Researcher: The target is an ArsR family transcriptional regulator from Thermodesulfobacteriota.

Target sequence: MGISMNQKQCAKVLKALADDTRLKILEFLFKGEYSVSEIACSTDIDYSHVSHHLGVLRNAGIVLDNKDGKFVMYKLHPDFRSEKTNVLDFSCCSIEFSDVNLVGNIRNKL

Starting minibinder sequence: DEKEITLYFEIEKKDGSITTFKIRNRRKDLIRIMKAIVEAVEEYEKYGSVEEFERKMKKAIKEVIKELEEEKGKEYKVKIKEVN

Modeller: All the structures and binding outcomes here are computed predictions, not measurements.

Researcher: The first step makes the binder substitutions L7K+I31V. What happens?

Modeller: The result is far inferior by the score, so the starting design remains the incumbent. Binder L7, on the first strand, originally rests against target L14, while I31, on the first helix, meets target A18, D19, D20 and L23. The variant has no reliable predicted placement. Putting a charged lysine in a hydrophobic site is a plausible cause, though the two substitutions are not separated.

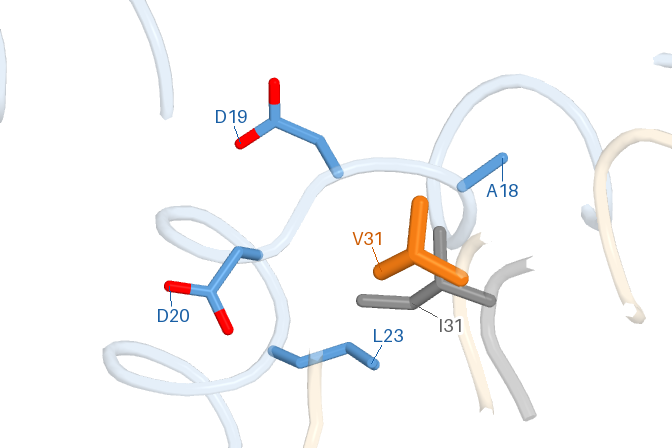
I31V, with the old side chain gray, the new one orange, and target A18, D19, D20 and L23 blue. Throughout, dashed lines are the polar contacts of just the one model drawn; only those that persist from model to model count as bonds in the text.

Researcher: What about R24N+E45D?

Modeller: It is about level with the incumbent, which stays. On the binder's second strand, R24 only grazes target V103, and asparagine finds no lasting partner. On the first helix, E45 lies against target K8, whereas the shorter aspartate brushes target M1 and G2. Neither original contact seems essential.

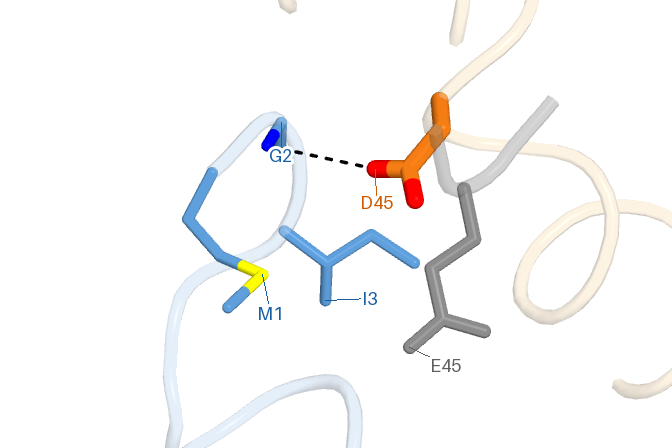
E45D near target M1, G2 and I3, with the old binder overlaid on the new pose.

Researcher: How does E12Y+K35L fare?

Modeller: The score is essentially unchanged, and neither is kept. Binder strand position 12 skims target Q7 either way, with tyrosine also brushing target N6. At helix position 35, leucine sits against target A18 as lysine does, suggesting that this contact needs no charge.

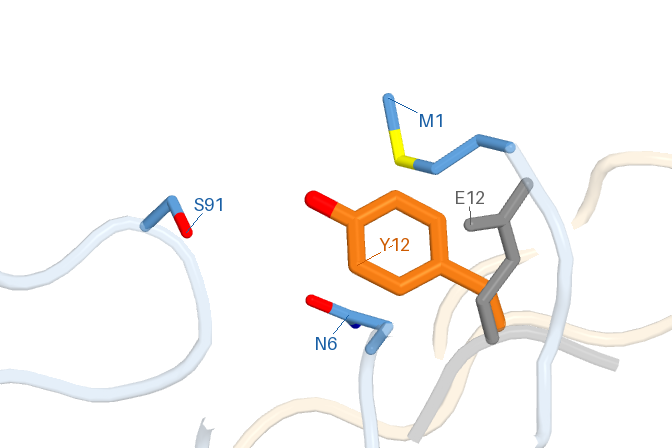
E12Y with target M1, N6 and S91.

Researcher: And L7S+E42K?

Modeller: By the score, this is far inferior. Binder S7 gives up leucine's packing against target L14 and only grazes target S94 and I95. Reversing the charge at helix position 42 removes a salt bridge to target K15. The binder also shifts, with its F9 moving from target C10 to C93. Lost hydrophobic packing, charge repulsion or both could be responsible.

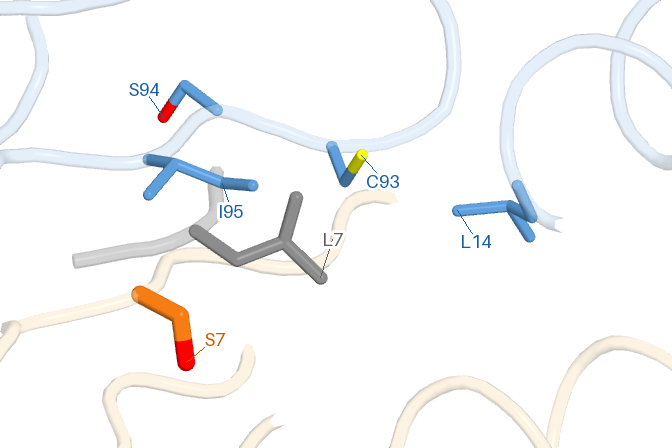
L7S with target L14, C93, S94 and I95.

Researcher: What does F9A+R24E do?

Modeller: It makes the design far inferior to the incumbent. The ring of binder F9 reaches from the first strand to target C10 and L14, but alanine manages only slight contact with target C92 and C93. Binder position 24 loses its faint touch on target V103. Since asparagine is tolerated there, the missing ring is the likelier cause, although the new negative charge may contribute.

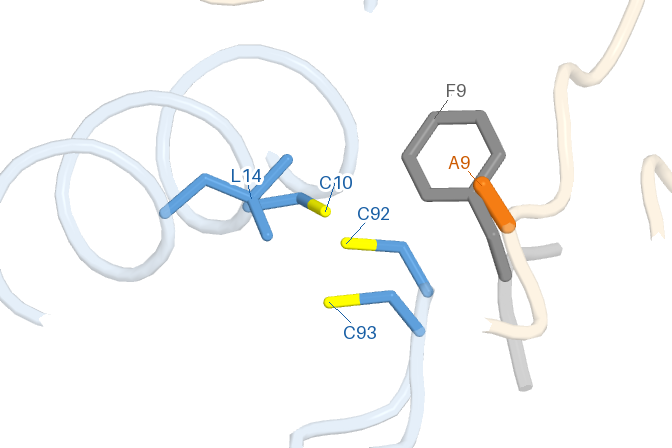
F9A with target C10, L14, C92 and C93.

Researcher: Where does L7T+I11Y land?

Modeller: Far below the incumbent by the score. Binder T7 leans on target I95 instead of L14, and binder I37 loses its hold on that leucine too. Further along the strand, I11 has only a marginal contact with target Q7, and tyrosine has none that persists. Threonine may be too short and polar to replace leucine, though the bulky tyrosine could also disturb the binder.

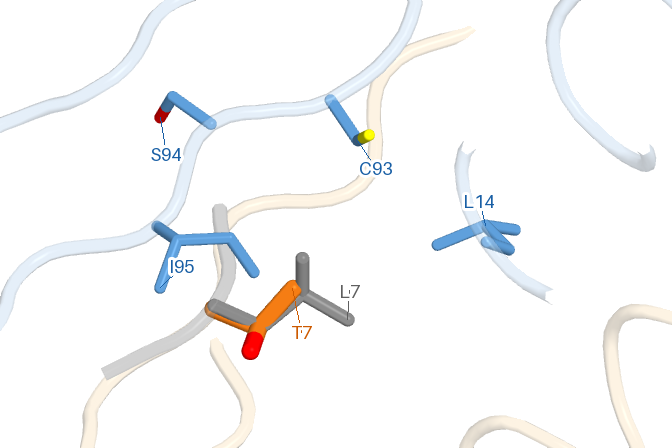
L7T with target L14, C93, S94 and I95.

Researcher: Suppose the step is E4T+Y8T.

Modeller: That is roughly a tie, so the incumbent stands. Binder E4 skims target S98, D99 and V103, while T4 forms a backbone hydrogen bond with S98. Binder T8 loses tyrosine's hydrogen bond to target E96 but keeps the backbone pairing with target S94. Strands pair through their main chains, which may explain why these side chains can vary.

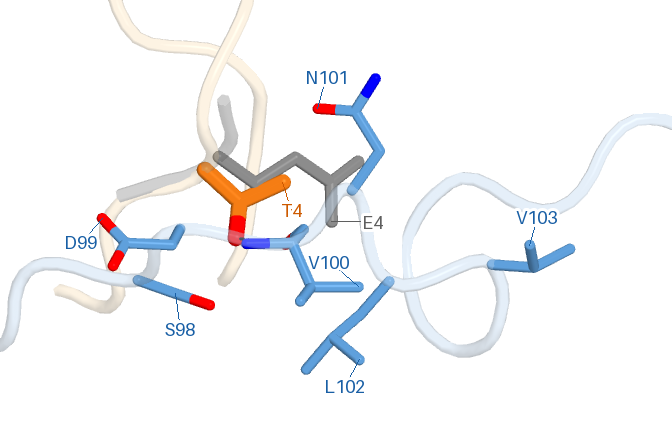
E4T beside the target stretch from S98 to V103.

Researcher: What comes of L7Q+E45I?

Modeller: A design far inferior by the score. Binder L7 and E45 normally meet target L14 and K8 respectively, but the new pose is too uncertain to describe. Lysine, serine, threonine and glutamine at binder position 7 all accompany large declines. Each comes with another substitution, yet the pattern suggests that the site needs a hydrophobic side chain.

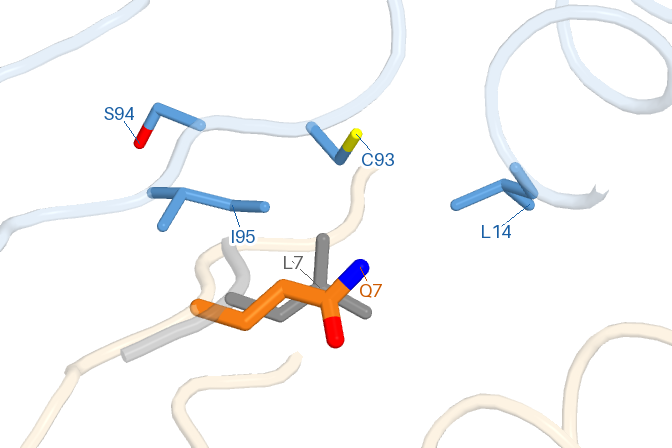
L7Q with target L14, C93, S94 and I95.

Researcher: How about M34K+K81R?

Modeller: This too is far inferior. Binder M34, on the first helix, nestles against target L17 and A18, while K81, on the third strand, has no stable contact with the target. No dependable pose emerges for the variant. Because K81R is conservative, I suspect the charge that K34 brings to a nonpolar patch.

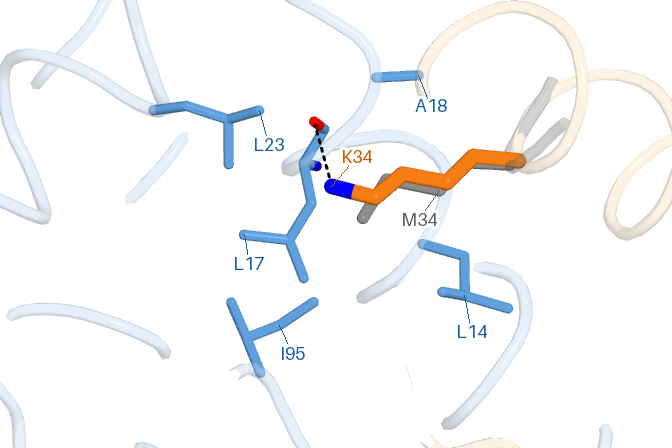
M34K with target L14, L17, A18, L23 and I95.

Researcher: What is the outcome for E4L+Y44W?

Modeller: It is on a par with the incumbent and is not carried forward. Binder L4 replaces glutamate's glancing contacts with a backbone hydrogen bond to target S98. On the first helix, Y44 grazes target I3, whereas the larger tryptophan settles against target Q7. These added contacts bring no clear predicted benefit.

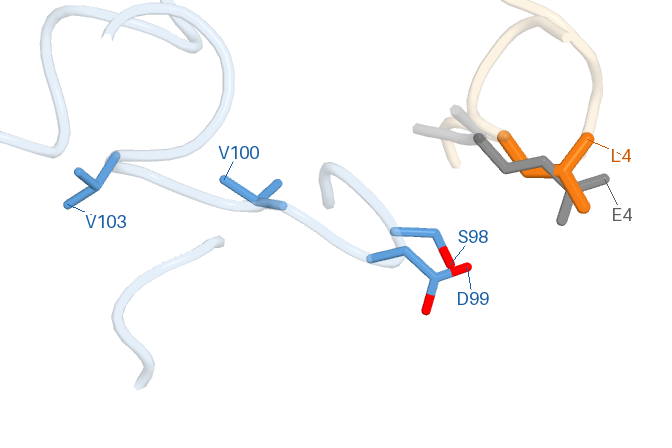
E4L with target S98, D99, V100 and V103.

Researcher: And E45D+K79N?

Modeller: The score hardly moves, and the incumbent stays. This time binder D45 forms a salt bridge with target K8, where glutamate simply packs. Binder loop position 79 has no consistent target partner before or after. Aspartate at 45 thus takes different contacts in two neutral steps, so this bridge probably matters little.

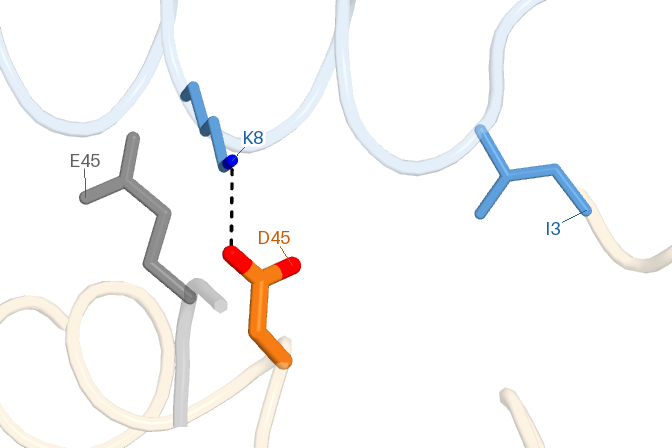
E45D with target I3 and K8.

Researcher: What follows from E2Q+K35A?

Modeller: No real change by the score, so neither is retained. Binder loop position 2 makes no lasting target contact with either residue. Trimming binder K35 to alanine removes its contact with target A18, and binder E45 comes away from target K8. Both contacts appear dispensable here.

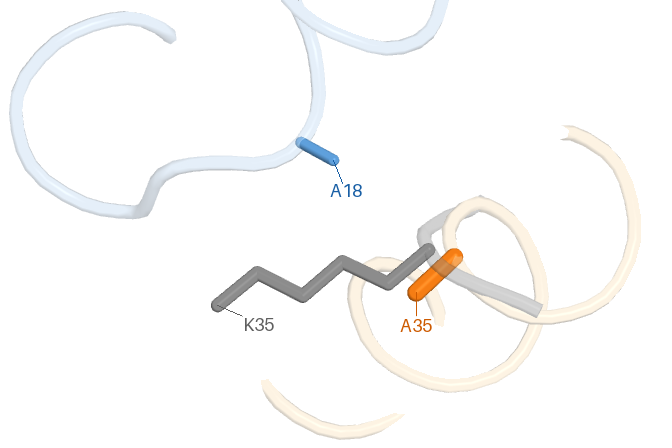
K35A with target A18.

Researcher: How does I5V+E10N compare?

Modeller: It is superior by the score and becomes the incumbent. Both positions lie on the binder's first strand. V5 preserves isoleucine's hydrophobic contacts with target I95 and F97. N10 keeps the packing and backbone pairing with target C92, and its amide adds a hydrogen bond to the backbone of target S91. That bond may help, but neither substitution is isolated. Elsewhere, binder Y44 gains packing against target Q7, while binder R27, I37 and E45 lose theirs against target D20, L14 and K8 respectively.

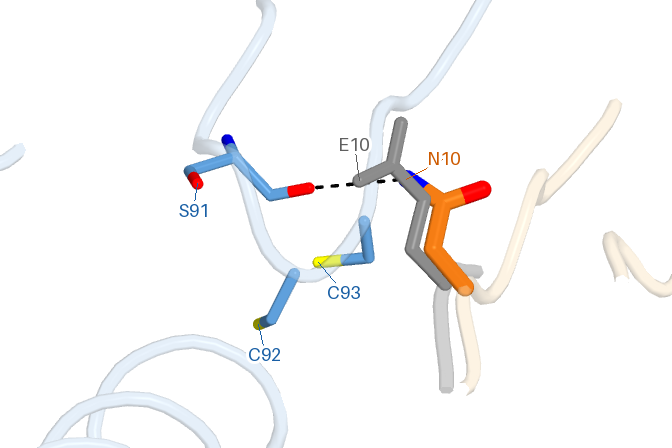
E10N with target S91, C92 and C93.

Researcher: With V5 and N10 in place, what does Y8I+I37R give?

Modeller: A result far inferior to the new incumbent. Binder I8 retains the backbone bond to target S94 but loses tyrosine's hydrogen bond and packing with target E96. On the helix, I37 only grazes target L14, whereas arginine presses against it and hydrogen-bonds to target Q7, which binder Y44 leaves. Since threonine is tolerated at binder position 8 in the starting design, a charge beside target L14 is the stronger suspect.

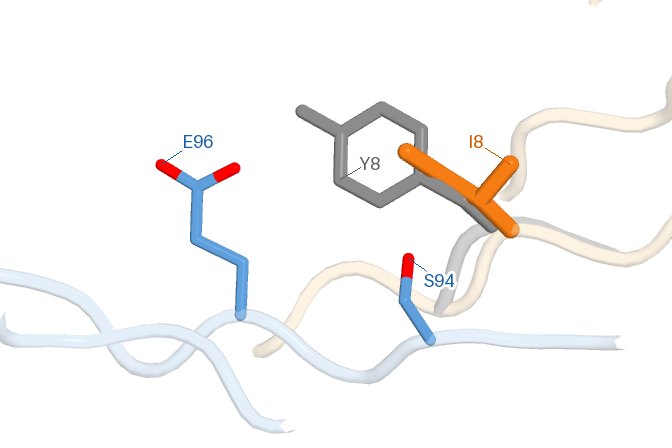
Y8I with target S94 and E96.

Researcher: What about V5M+L7I?

Modeller: The score is comparable, and the incumbent holds. Binder M5 keeps valine's contacts with target I95 and F97 and extends to target L23. Binder L7 sits against target L14 and C93, while isoleucine only brushes target L14 and S94. This fits a need for hydrophobic character at position 7 more than an exact shape, although methionine could be compensating.

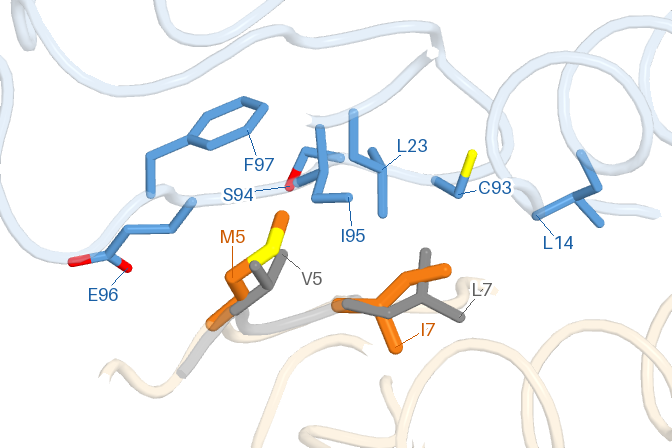
V5M+L7I with target L14, L23 and C93 through F97.

Researcher: How does I31V+Y44K turn out?

Modeller: About even, so it is not adopted. Binder V31 holds on to target A18 and D19 but loses isoleucine's reach to D20 and L23. Binder K44 lies against target Q7 as tyrosine does. Valine's acceptability here points further toward L7K as the problem in the first step.

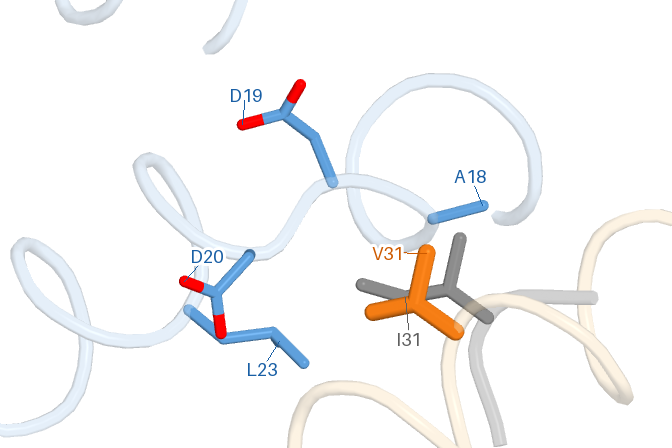
I31V with target A18, D19, D20 and L23.

Researcher: And I31R+E45I?

Modeller: That step is inferior by the score. Binder R31 keeps only target A18 and D19, while I45 packs against target Q7 and K8, where glutamate just skims K8. Valine at 31 sheds the same contacts without a decline, so wider changes may matter more: binder L7 moves off target L14, and binder R27 switches its salt bridge from target D20 to E27. Either substitution could be behind this.

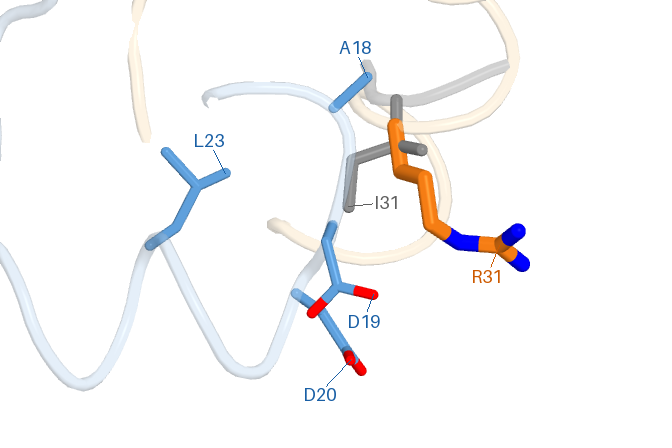
I31R with target A18, D19, D20 and L23.

Researcher: What happens with E4Y+V38A?

Modeller: It takes over as the incumbent, being superior by the score. Binder E4 hydrogen-bonds with target S98 in the previous incumbent, whereas tyrosine only grazes target F97 and S98. On the helix, A38 retains valine's contacts with target L14 and K15, and binder V41 gains contact with target C10. A smaller residue might let the helices fit together better, but the contacts do not clearly explain the gain or assign it to either substitution.

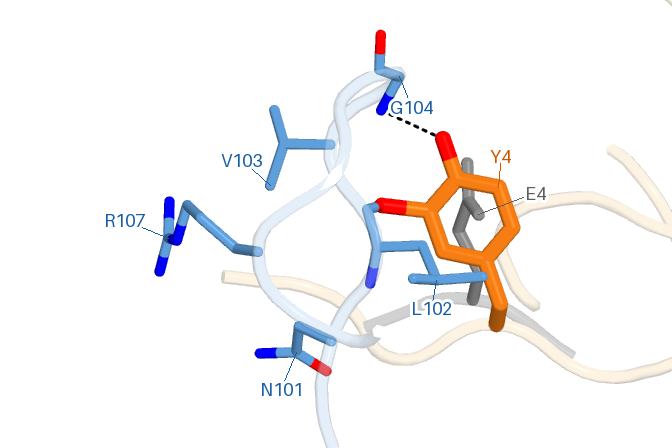
E4Y with target N101, L102, V103, G104 and R107.

Researcher: Which design is best overall?

Modeller: The one carrying E4Y+I5V+E10N+V38A. It is far superior to the start by the score, and its interface is predicted with confidence.

Final sequence: DEKYVTLYFNIEKKDGSITTFKIRNRRKDLIRIMKAIAEAVEEYEKYGSVEEFERKMKKAIKEVIKELEEEKGKEYKVKIKEVN

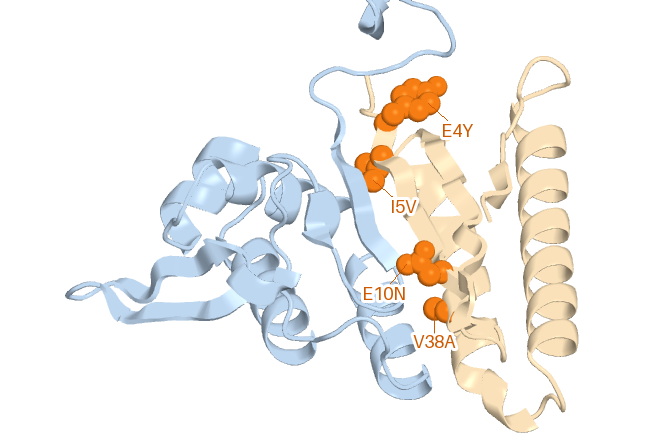
The final complex, with the target pale blue, the binder pale orange and side chains that differ from the start as orange spheres.

Researcher: So what does this target want from a binder?

Modeller: The predictions favor a strand that pairs with the target's strand, beside a helix that covers the nonpolar surface around target L14. Binder T6, Y8 and N10 make backbone bonds to target E96, S94 and C92. Between and beside them, hydrophobic residues are favored: binder V5 against target I95 and F97, and binder L7 and aromatic F9 against target L14.

On the binder's helix, the preferred pattern is isoleucine or valine at 31, nonpolar M34 against target L17 and A18, a small residue at 38, and V41 against target C10 and A11. Binder K3, R27 and E42 supply salt bridges to target E27, D20 and K15, though their separate contributions are unknown. Binder positions 2, 4, 12, 35 and 44 appear permissive, and the evidence supports I5V+E10N and E4Y+V38A only as pairs.

For predicted binding, avoid polar residues at binder position 7, removal of the ring at 9, and positive charges at 34 and 37, with more tentative caution about positive charges at 31 and 42.